# Fitting a minibinder to a cysteine hydrolase family protein

A lone cysteine stands out among the many leucines, isoleucines and valines of this binding site, on a cysteine hydrolase family protein from Enterobacterales.

Target sequence: MREKLTKFNEFLDGVRSAGHAIIHLQLIHDPDDPAVQRRYRNRAAGIPAIAGTPGNTIIDAIHHPSDVIVIKGRDSGFFETELDKTLQALDVKTVVVTGLQTHVCVQTTAADAFFRGYNVWVPDDCVFAPSAEDTDRALQWLAGYCATVAPSVEILSLLNSIGDLPERGERKPA

Starting binder, 72 residues: DFKWKNDKFAILSGDGDLQIKGIGDMSMKEFEKIEKEAYKLLKKDKKKFKKFIEKHFKKHPGQLQFYLALLK

The predicted pose of the binder on its target:
Amino acid sequence: MREKLTKFNEFLDGVRSAGHAIIHLQLIHDPDDPAVQRRYRNRAAGIPAIAGTPGNTIIDAIHHPSDVIVIKGRDSGFFETELDKTLQALDVKTVVVTGLQTHVCVQTTAADAFFRGYNVWVPDDCVFAPSAEDTDRALQWLAGYCATVAPSVEILSLLNSIGDLPERGERKPA
Amino acid sequence: DFKWKNDKFAILSGDGDLQIKGIGDMSMKEFEKIEKEAYKLLKKDKKKFKKFIEKHFKKHPGQLQFYLALLK
């Protein structure tokens, strides 16, 4: 866990140094939302991510003044938020989806971004889940369906060299 | 001082159970209230929206730039 957190924070620092936006998608559930109630009806621990309650944290990303927080109520960061509208206003074409859990929030946000027309990349070493098996299955699905899955060092290298992340399926220039 | 590149990329960091404390001395609960008010103002009066976000996010240039994009 410590090595993954170190690599994740190094990736974020590299992104900031390259001058790109970091947007933290903070989940806060409304416990009165029927859809949230249905999602967690059979969960023994109840509804997670309620404002003002302690969370179980696998990673602790460092927030910097240059970063952004977007509050989301469901697993996709695009669902009923201003994220899409604001990214369009910023002329963002490519999103890099990181964090946890790989097979839940990362997978759903990445798929949603794809449906909205974004070019989607996922760093395979900056995504987390309690089970490595869940991570591997989600990454395989993403790579086969809607995203380019690559190590974070490759993403940083491309950002620093050509300033671009190719669309899925494009041939990369030599 | 601070400026994102005029760029095609954003890094989205998602979390189901992670709790970011807030923005500076603003708790997540306070931030949520302020953001809801900001979006209400955006629908009504863009000048009031701009003054409101500049007041509350003066020391948080990332968040401020993110909101200002909605005025373009």
């Amino acid at each position: 866990m410590r090595e993954k957190l170190t690599k994740f924070n190094e990736f974020l620092d590299g992104v900031r140094s390259a001058g790109h936006a970091i947007i933290h998608l903070q989940l806060i559930h409304d416990p009165d939302d029927p859809a949230v109630q249905r999602r967690y009806r059979n969960r023994a621990a109840g509804i997670p991510a309620i404002a003002g309650t302690p969370g179980n944290t696998i990673i602790d990303a460092i927030h910097h003044p240059s970063d952004v927080i977007v509050i989301k109520g469901r697993d996709s960061g695009f669902f009923e938020t201003e994220l899409d509208k604001t990214l369009q206003a910023l002329d963002v074409k490519t999103v890099v989806v990181t964090g946890l859990q790989t097979h839940v929030c990362v997978q759903t946000t990445a798929a949603d971004a794809f449906f909205r027309g974004y070019n989607v990349w996922v760093p395979d070493d900056c995504v987390f889940a309690p089970s490595a098996e869940d991570t591997d299955r989600a990454l395989q699905w993403l790579a086969g369906y809607c995203a380019t899955v690559a190590p974070s060092v490759e993403i940083l290298s491309l950002l620093n060299s050509i300033g671009d992340l190719p669309e899925r399926g494009e041939r990369k220039p030599a | 001082d601070f400026k994102w590149k005029n760029d095609k990329f954003a890094i989205l960091s998602g979390d189901g159970d992670l709790q970011i404390k807030g923005i500076g001395d603003m708790s997540m609960k306070e931030f949520e209230k302020i953001e809801k008010e900001a979006y209400k103002l955006l629908k009504k009066d863009k000048k009031k929206f701009k003054k409101f976000i500049e007041k509350h996010f003066k020391k948080h240039p990332g968040q401020l730039q993110f909101y200002l994009a909605l005025l373009k």

All structures and outcomes here are computed, and none has been confirmed by experiment. In the starting model, a binder strand pairs with the target's strands, while the binder's first and third helices rest around target Ile69 and Leu90. Each candidate mutates the current lead, meaning the best binder so far.

## 1. Phe9→Ile

Phe9→Ile ranks level with the starting design, which remains the current lead. The smaller strand residue still touches target His20, Asp164 and Leu165 but loses Thr94, Leu159 and Gly163, so the ring's extra reach seems dispensable.

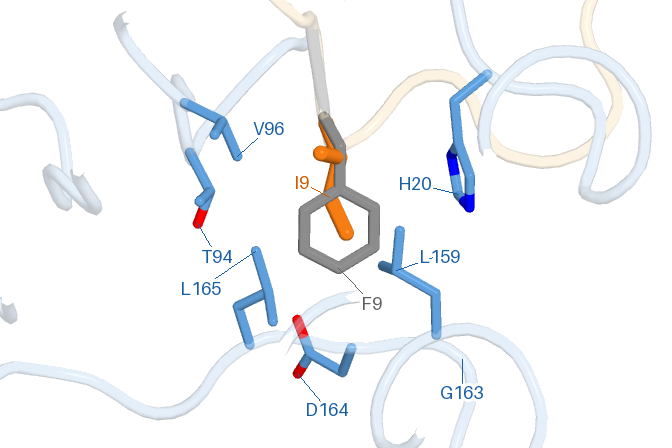
Phe9→Ile, with the old side chain gray, the new one orange, and target residues including His20, Asp164 and Leu165 blue. Dashes in these pictures mark polar contacts in a single prediction; the discussion ignores those that don't recur across predictions.

## 2. Phe31→Val/Ala69→Phe

Phe31→Val/Ala69→Phe comes out behind in the prediction. In the first helix, phenylalanine covers target Ile69 and Ile71, whereas valine only grazes Ile71. The new ring in the third helix adds target Ala89 to the existing Leu90 contact. Lost hydrophobic cover at position 31 may be the cost, though neither mutation is isolated.

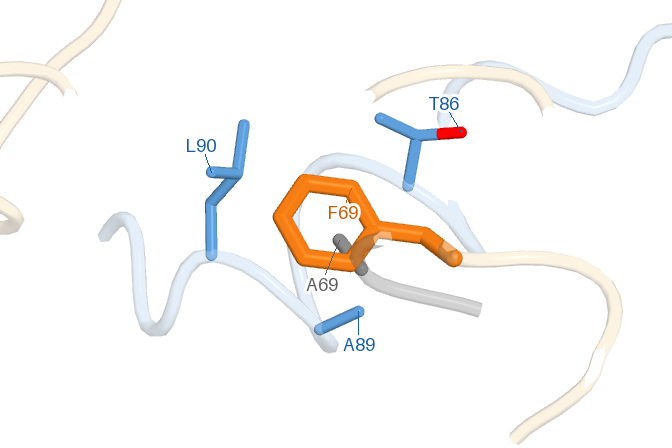
Ala69→Phe beside target Thr86, Ala89 and Leu90.

## 3. Phe2→Trp/Leu12→Asn

With Phe2→Trp/Leu12→Asn, the ranking hardly moves. Either ring at loop position 2 rests on target Ser66. Strand residue 12 leaves a hydrophobic cluster including target Leu83, Val95 and Val97, and hydrogen-bonds to target His24. Its backbone partners switch from target Val96 and Thr98 to Ile23 and Leu25, suggesting that the strand adapts by slipping register.

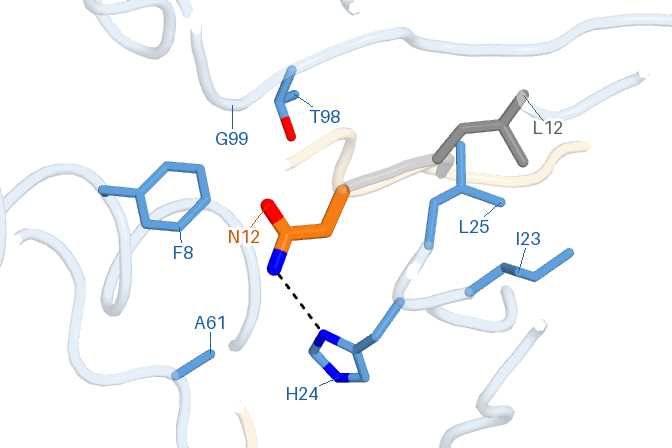
Leu12→Asn with target Phe8, Ile23, His24 and Leu25.

## 4. Ala10→Val/Met28→Lys

Ala10→Val/Met28→Lys roughly ties with the current lead. On the strand, valine keeps target Val92 and adds Ile23, Leu87 and Val95. In the first helix, lysine gives up methionine's contacts with target Ile69 and Ile71 and bonds to the target's Leu27 backbone. Gains and losses may cancel.

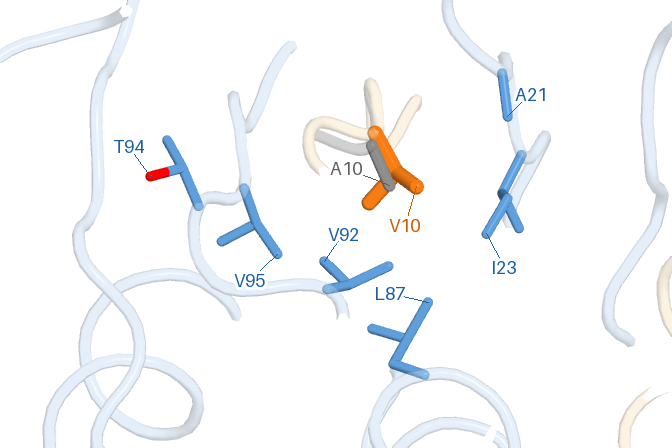
Ala10→Val among target Ile23, Leu87, Val92 and Val95.

## 5. Leu18→Tyr/Gln63→Ile

The modelled interaction gets much weaker with Leu18→Tyr/Gln63→Ile. The loop tyrosine retains leucine's contacts and adds a hydrogen bond to target His24. In the third helix, however, isoleucine cannot replace glutamine's hydrogen bond to the target's Ile69 backbone, and it scarcely reaches target Val68. That makes position 63 the likelier cause, without proving it.

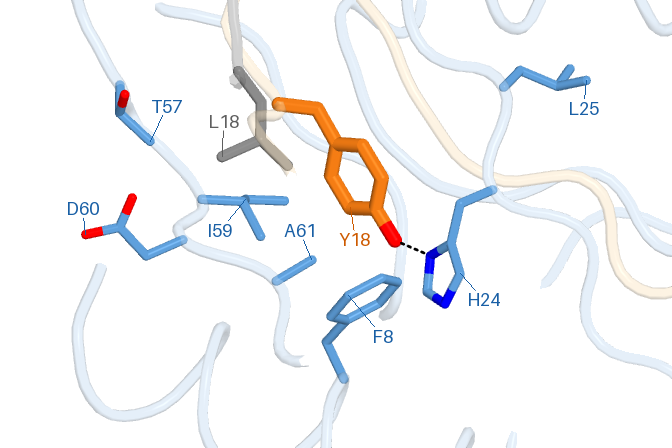
Leu18→Tyr near target His24, Ile59 and Ala61.

## 6. Gln19→Leu

Gln19→Leu leaves predicted binding essentially unchanged. This loop residue goes from brushing the target to a backbone pairing with its Ile59, while binder Asp15 loses its pairing with target Leu100, perhaps an even trade.

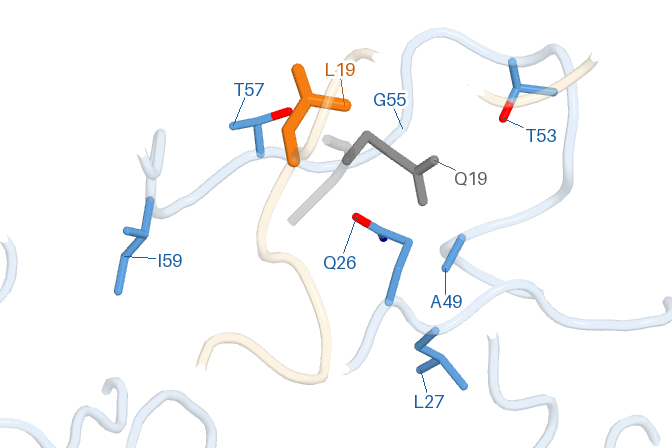
Gln19→Leu with target Gln26, Thr57 and Ile59.

## 7. Ser13→Tyr

Ser13→Tyr ranks about the same. Tyrosine preserves the strand's pairing with target Ile23 and Leu25 and extends beyond His24 to target Phe8, Ile59, Thr98 and Gly99. Nearby backbone bonds to target Thr98 and Leu100 disappear, which may offset the added packing.

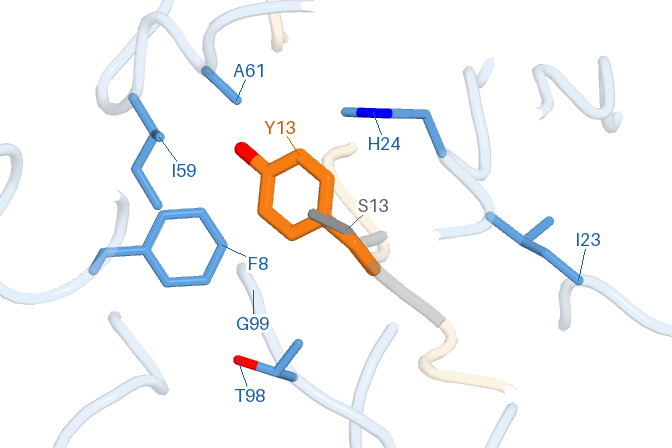
Ser13→Tyr among target Phe8, His24, Ile59 and Thr98.

## 8. Phe9→Ile/Phe31→Leu

The prediction puts Phe9→Ile/Phe31→Leu on a par with the current lead. Isoleucine again loses target Leu159 and Gly163, while leucine still spans target Ile69 and Ile71. Aliphatic replacements appear adequate in this combination.

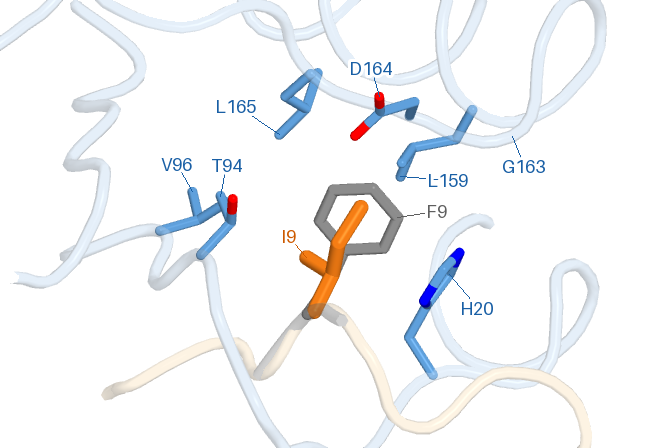
Phe9→Ile beside target His20, Thr94, Asp164 and Leu165.

## 9. Gly14→His/Gln63→Val

Gly14→His/Gln63→Val ranks lower. At the strand's end, histidine fills space that glycine leaves open beside target Lys72, Cys105 and Val106, and hydrogen-bonds to target Thr109. Valine keeps the contact with target Val68 but drops the bond to Ile69. That loss may outweigh the new contacts, or histidine may itself fit poorly.

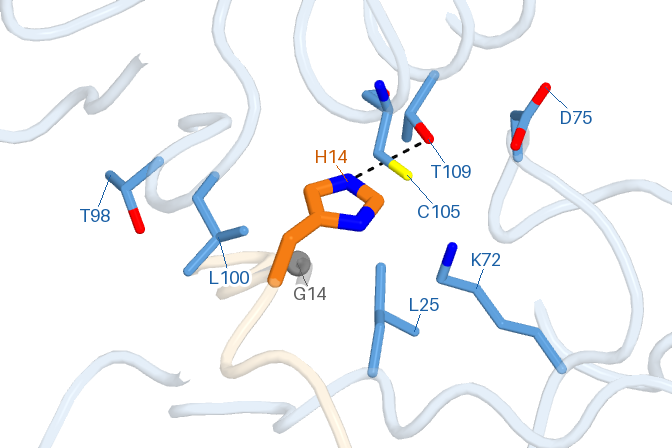
Gly14→His with target Lys72, Cys105 and Thr109.

## 10. Asp7→Tyr

Asp7→Tyr makes no real difference to the ranking. The loop aspartate hardly meets the target, whereas tyrosine leans on its Leu90. Binder Ala10 meanwhile loses target Val92, so there may be little net gain in packing.

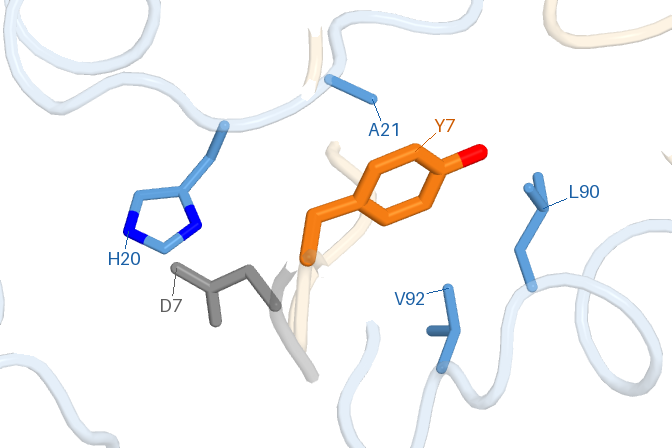
Asp7→Tyr near target Leu90 and Val92.

## 11. Lys8→Gln/Leu12→Ile

Lys8→Gln/Leu12→Ile comes out about even, so the starting design still leads. Loop residue 8 exchanges backbone pairing with target Lys93 and Thr94 for hydrogen bonds to His20 and Asp164. Isoleucine, like asparagine earlier, pairs with target Ile23 and Leu25 and faces Phe8 and His24. The apparent register slip therefore needs no polar side chain at position 12.

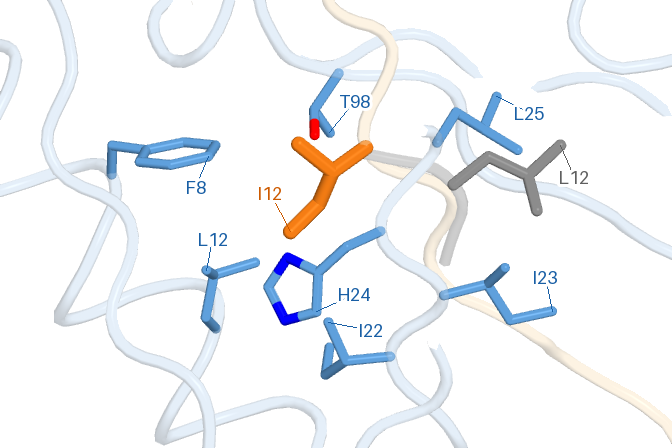
Leu12→Ile among target Phe8, Ile22 and His24.

## 12. Gly14→Glu/Glu32→Arg

Gly14→Glu/Glu32→Arg is predicted to boost binding, and both mutations enter the current lead. Where glycine offers only backbone pairing with target Thr98, glutamate adds a salt bridge to target Lys72, a hydrogen bond to Thr109 and backbone pairing with Leu100. It also nestles against target Leu25, Cys105 and Val106.

In the first helix, arginine keeps target Ile71 and adds Ile28. A carboxylate with both a charged partner and a hydrogen-bond donor is the more persuasive explanation, but neither mutation is tested alone.

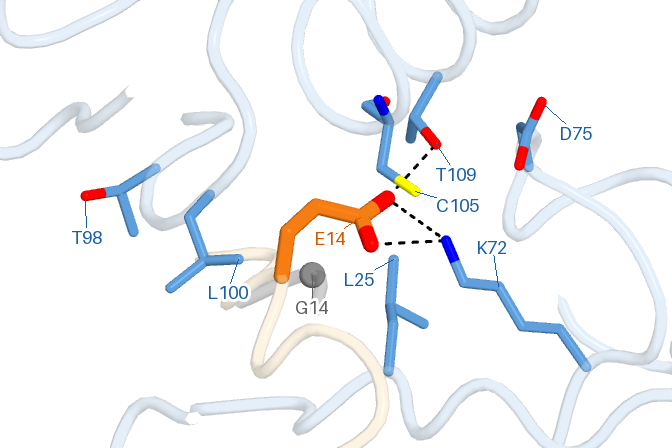
Gly14→Glu with target Leu25, Lys72, Cys105 and Thr109.

## 13. Lys5→His/Gln63→Leu

Lys5→His/Gln63→Leu falls far behind in the prediction. Loop residue 5 loses its hold on target Gly19 and finds no stable replacement. Leucine touches target Ile69 and Ile71 without glutamine's hydrogen bond, and the binder shifts position. Suspicion again falls on position 63, although histidine may contribute.

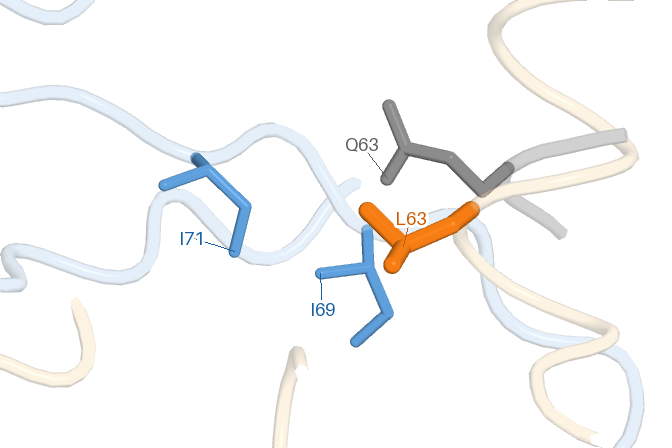
Gln63→Leu beside target Ile69 and Ile71, with the old binder overlaid on the new pose.

## 14. Ile11→Phe

With Ile11→Phe the modelled interaction gets stronger, and this candidate becomes the current lead. The strand residue keeps target Val15 and Val96 and trades Ile22 for His20 and Leu159. The larger ring plausibly fills this mostly hydrophobic space better, despite losing the backbone pairing with target Ala21.

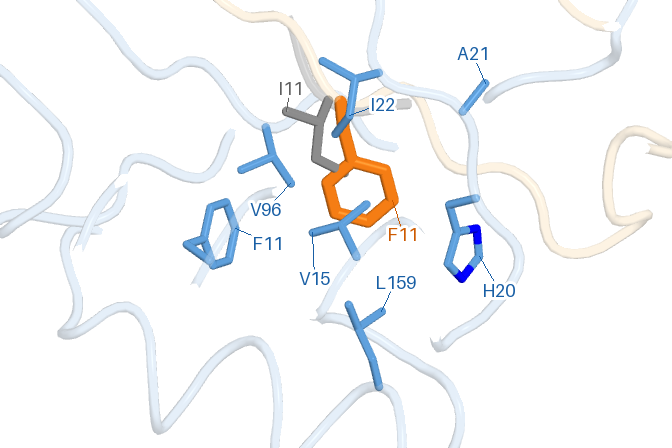
Ile11→Phe among target Val15, His20, Val96 and Leu159.

## 15. Phe31→Leu

Phe31→Leu ranks lower than the current lead. Both side chains touch target Ile69 and Ile71, so the local contacts do not explain the drop, though binder Lys21 loses its pairing with target Ile59. The same mutation is tolerated in candidate 8, suggesting that its effect depends on the surrounding sequence.

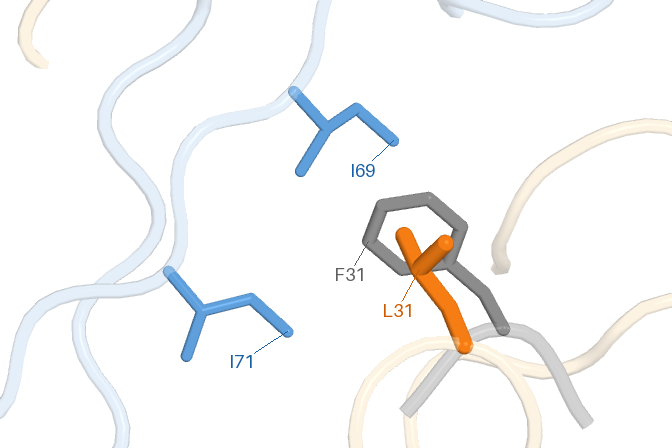
Phe31→Leu against target Ile69 and Ile71.

## 16. Lys5→Pro/Ser13→Ile

Lys5→Pro/Ser13→Ile is predicted to diminish binding. Proline lies along target Gly19, His20 and Ala21 but cannot donate lysine's hydrogen bond to the target's Ala18 backbone. Isoleucine maintains the strand pairing and adds target Phe8, Leu12 and Ile22. The lost bond, a stiffer loop or crowding at position 13 could each be responsible.

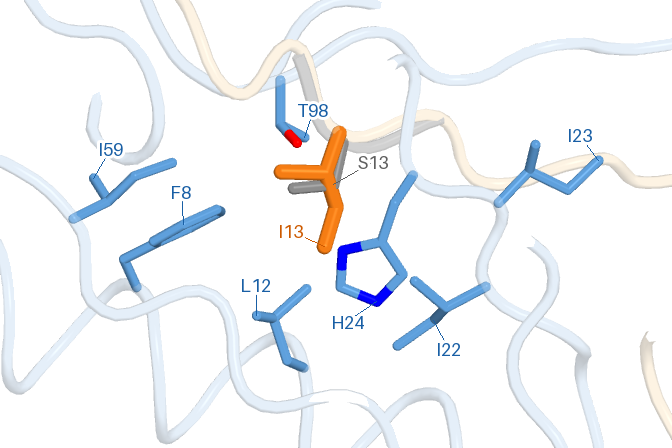
Ser13→Ile with target Phe8, Leu12, Ile22 and His24.

## 17. Phe9→Tyr/Ala69→Leu

Phe9→Tyr/Ala69→Leu ranks far lower and is not kept. In the current lead, Phe9 sits against target His20, Leu159 and Leu165, and Ala69 against target Leu90. The variant cannot be placed reliably on the target, so there are no new contacts to explain the drop.

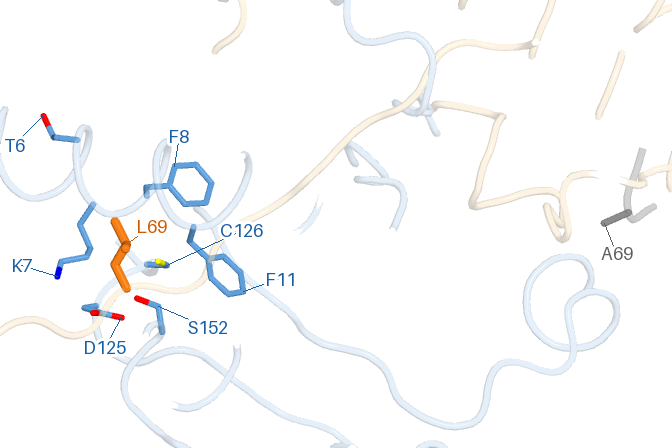
Ala69→Leu, with the variant overlaid on the earlier design's pose and target residues including Lys7, Phe8 and Asp125.

## What the target wants from a binder

The best design is candidate 14, which carries Ile11→Phe/Gly14→Glu/Glu32→Arg. It ranks far higher than the start, and its interface is predicted with confidence.

Final sequence: DFKWKNDKFAFLSEDGDLQIKGIGDMSMKEFRKIEKEAYKLLKKDKKKFKKFIEKHFKKHPGQLQFYLALLK

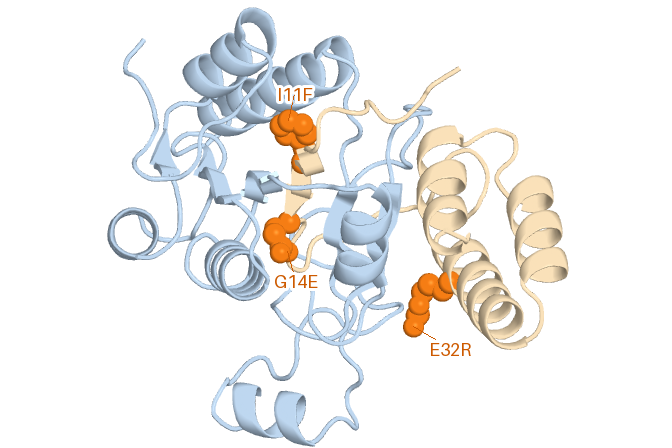
The final complex, with the target pale blue, the binder pale orange and the mutated side chains as orange spheres.

The predictions favor a binder strand at positions 9 to 14 that pairs with the target on both edges. Phenylalanine at 11 is the best-isolated gain. Glutamate at 14, facing target Lys72 and Thr109, is favored together with arginine at 32. Position 9 accepts phenylalanine or isoleucine, and position 12 tolerates change, apparently by shifting register.

On the helices, the predictions favor phenylalanine at 31 over target Ile69 and Ile71, and glutamine at 63 to bond with the target's backbone. They argue against aliphatic residues at 63, bulk in place of Ala69 and replacement of Lys5, although each warning rests on paired mutations. Extra hydrophobic bulk at 7, 10 or 13 brings no predicted gain in these candidates, so a larger side chain is best judged alongside the hydrogen bonds and packing lost around it.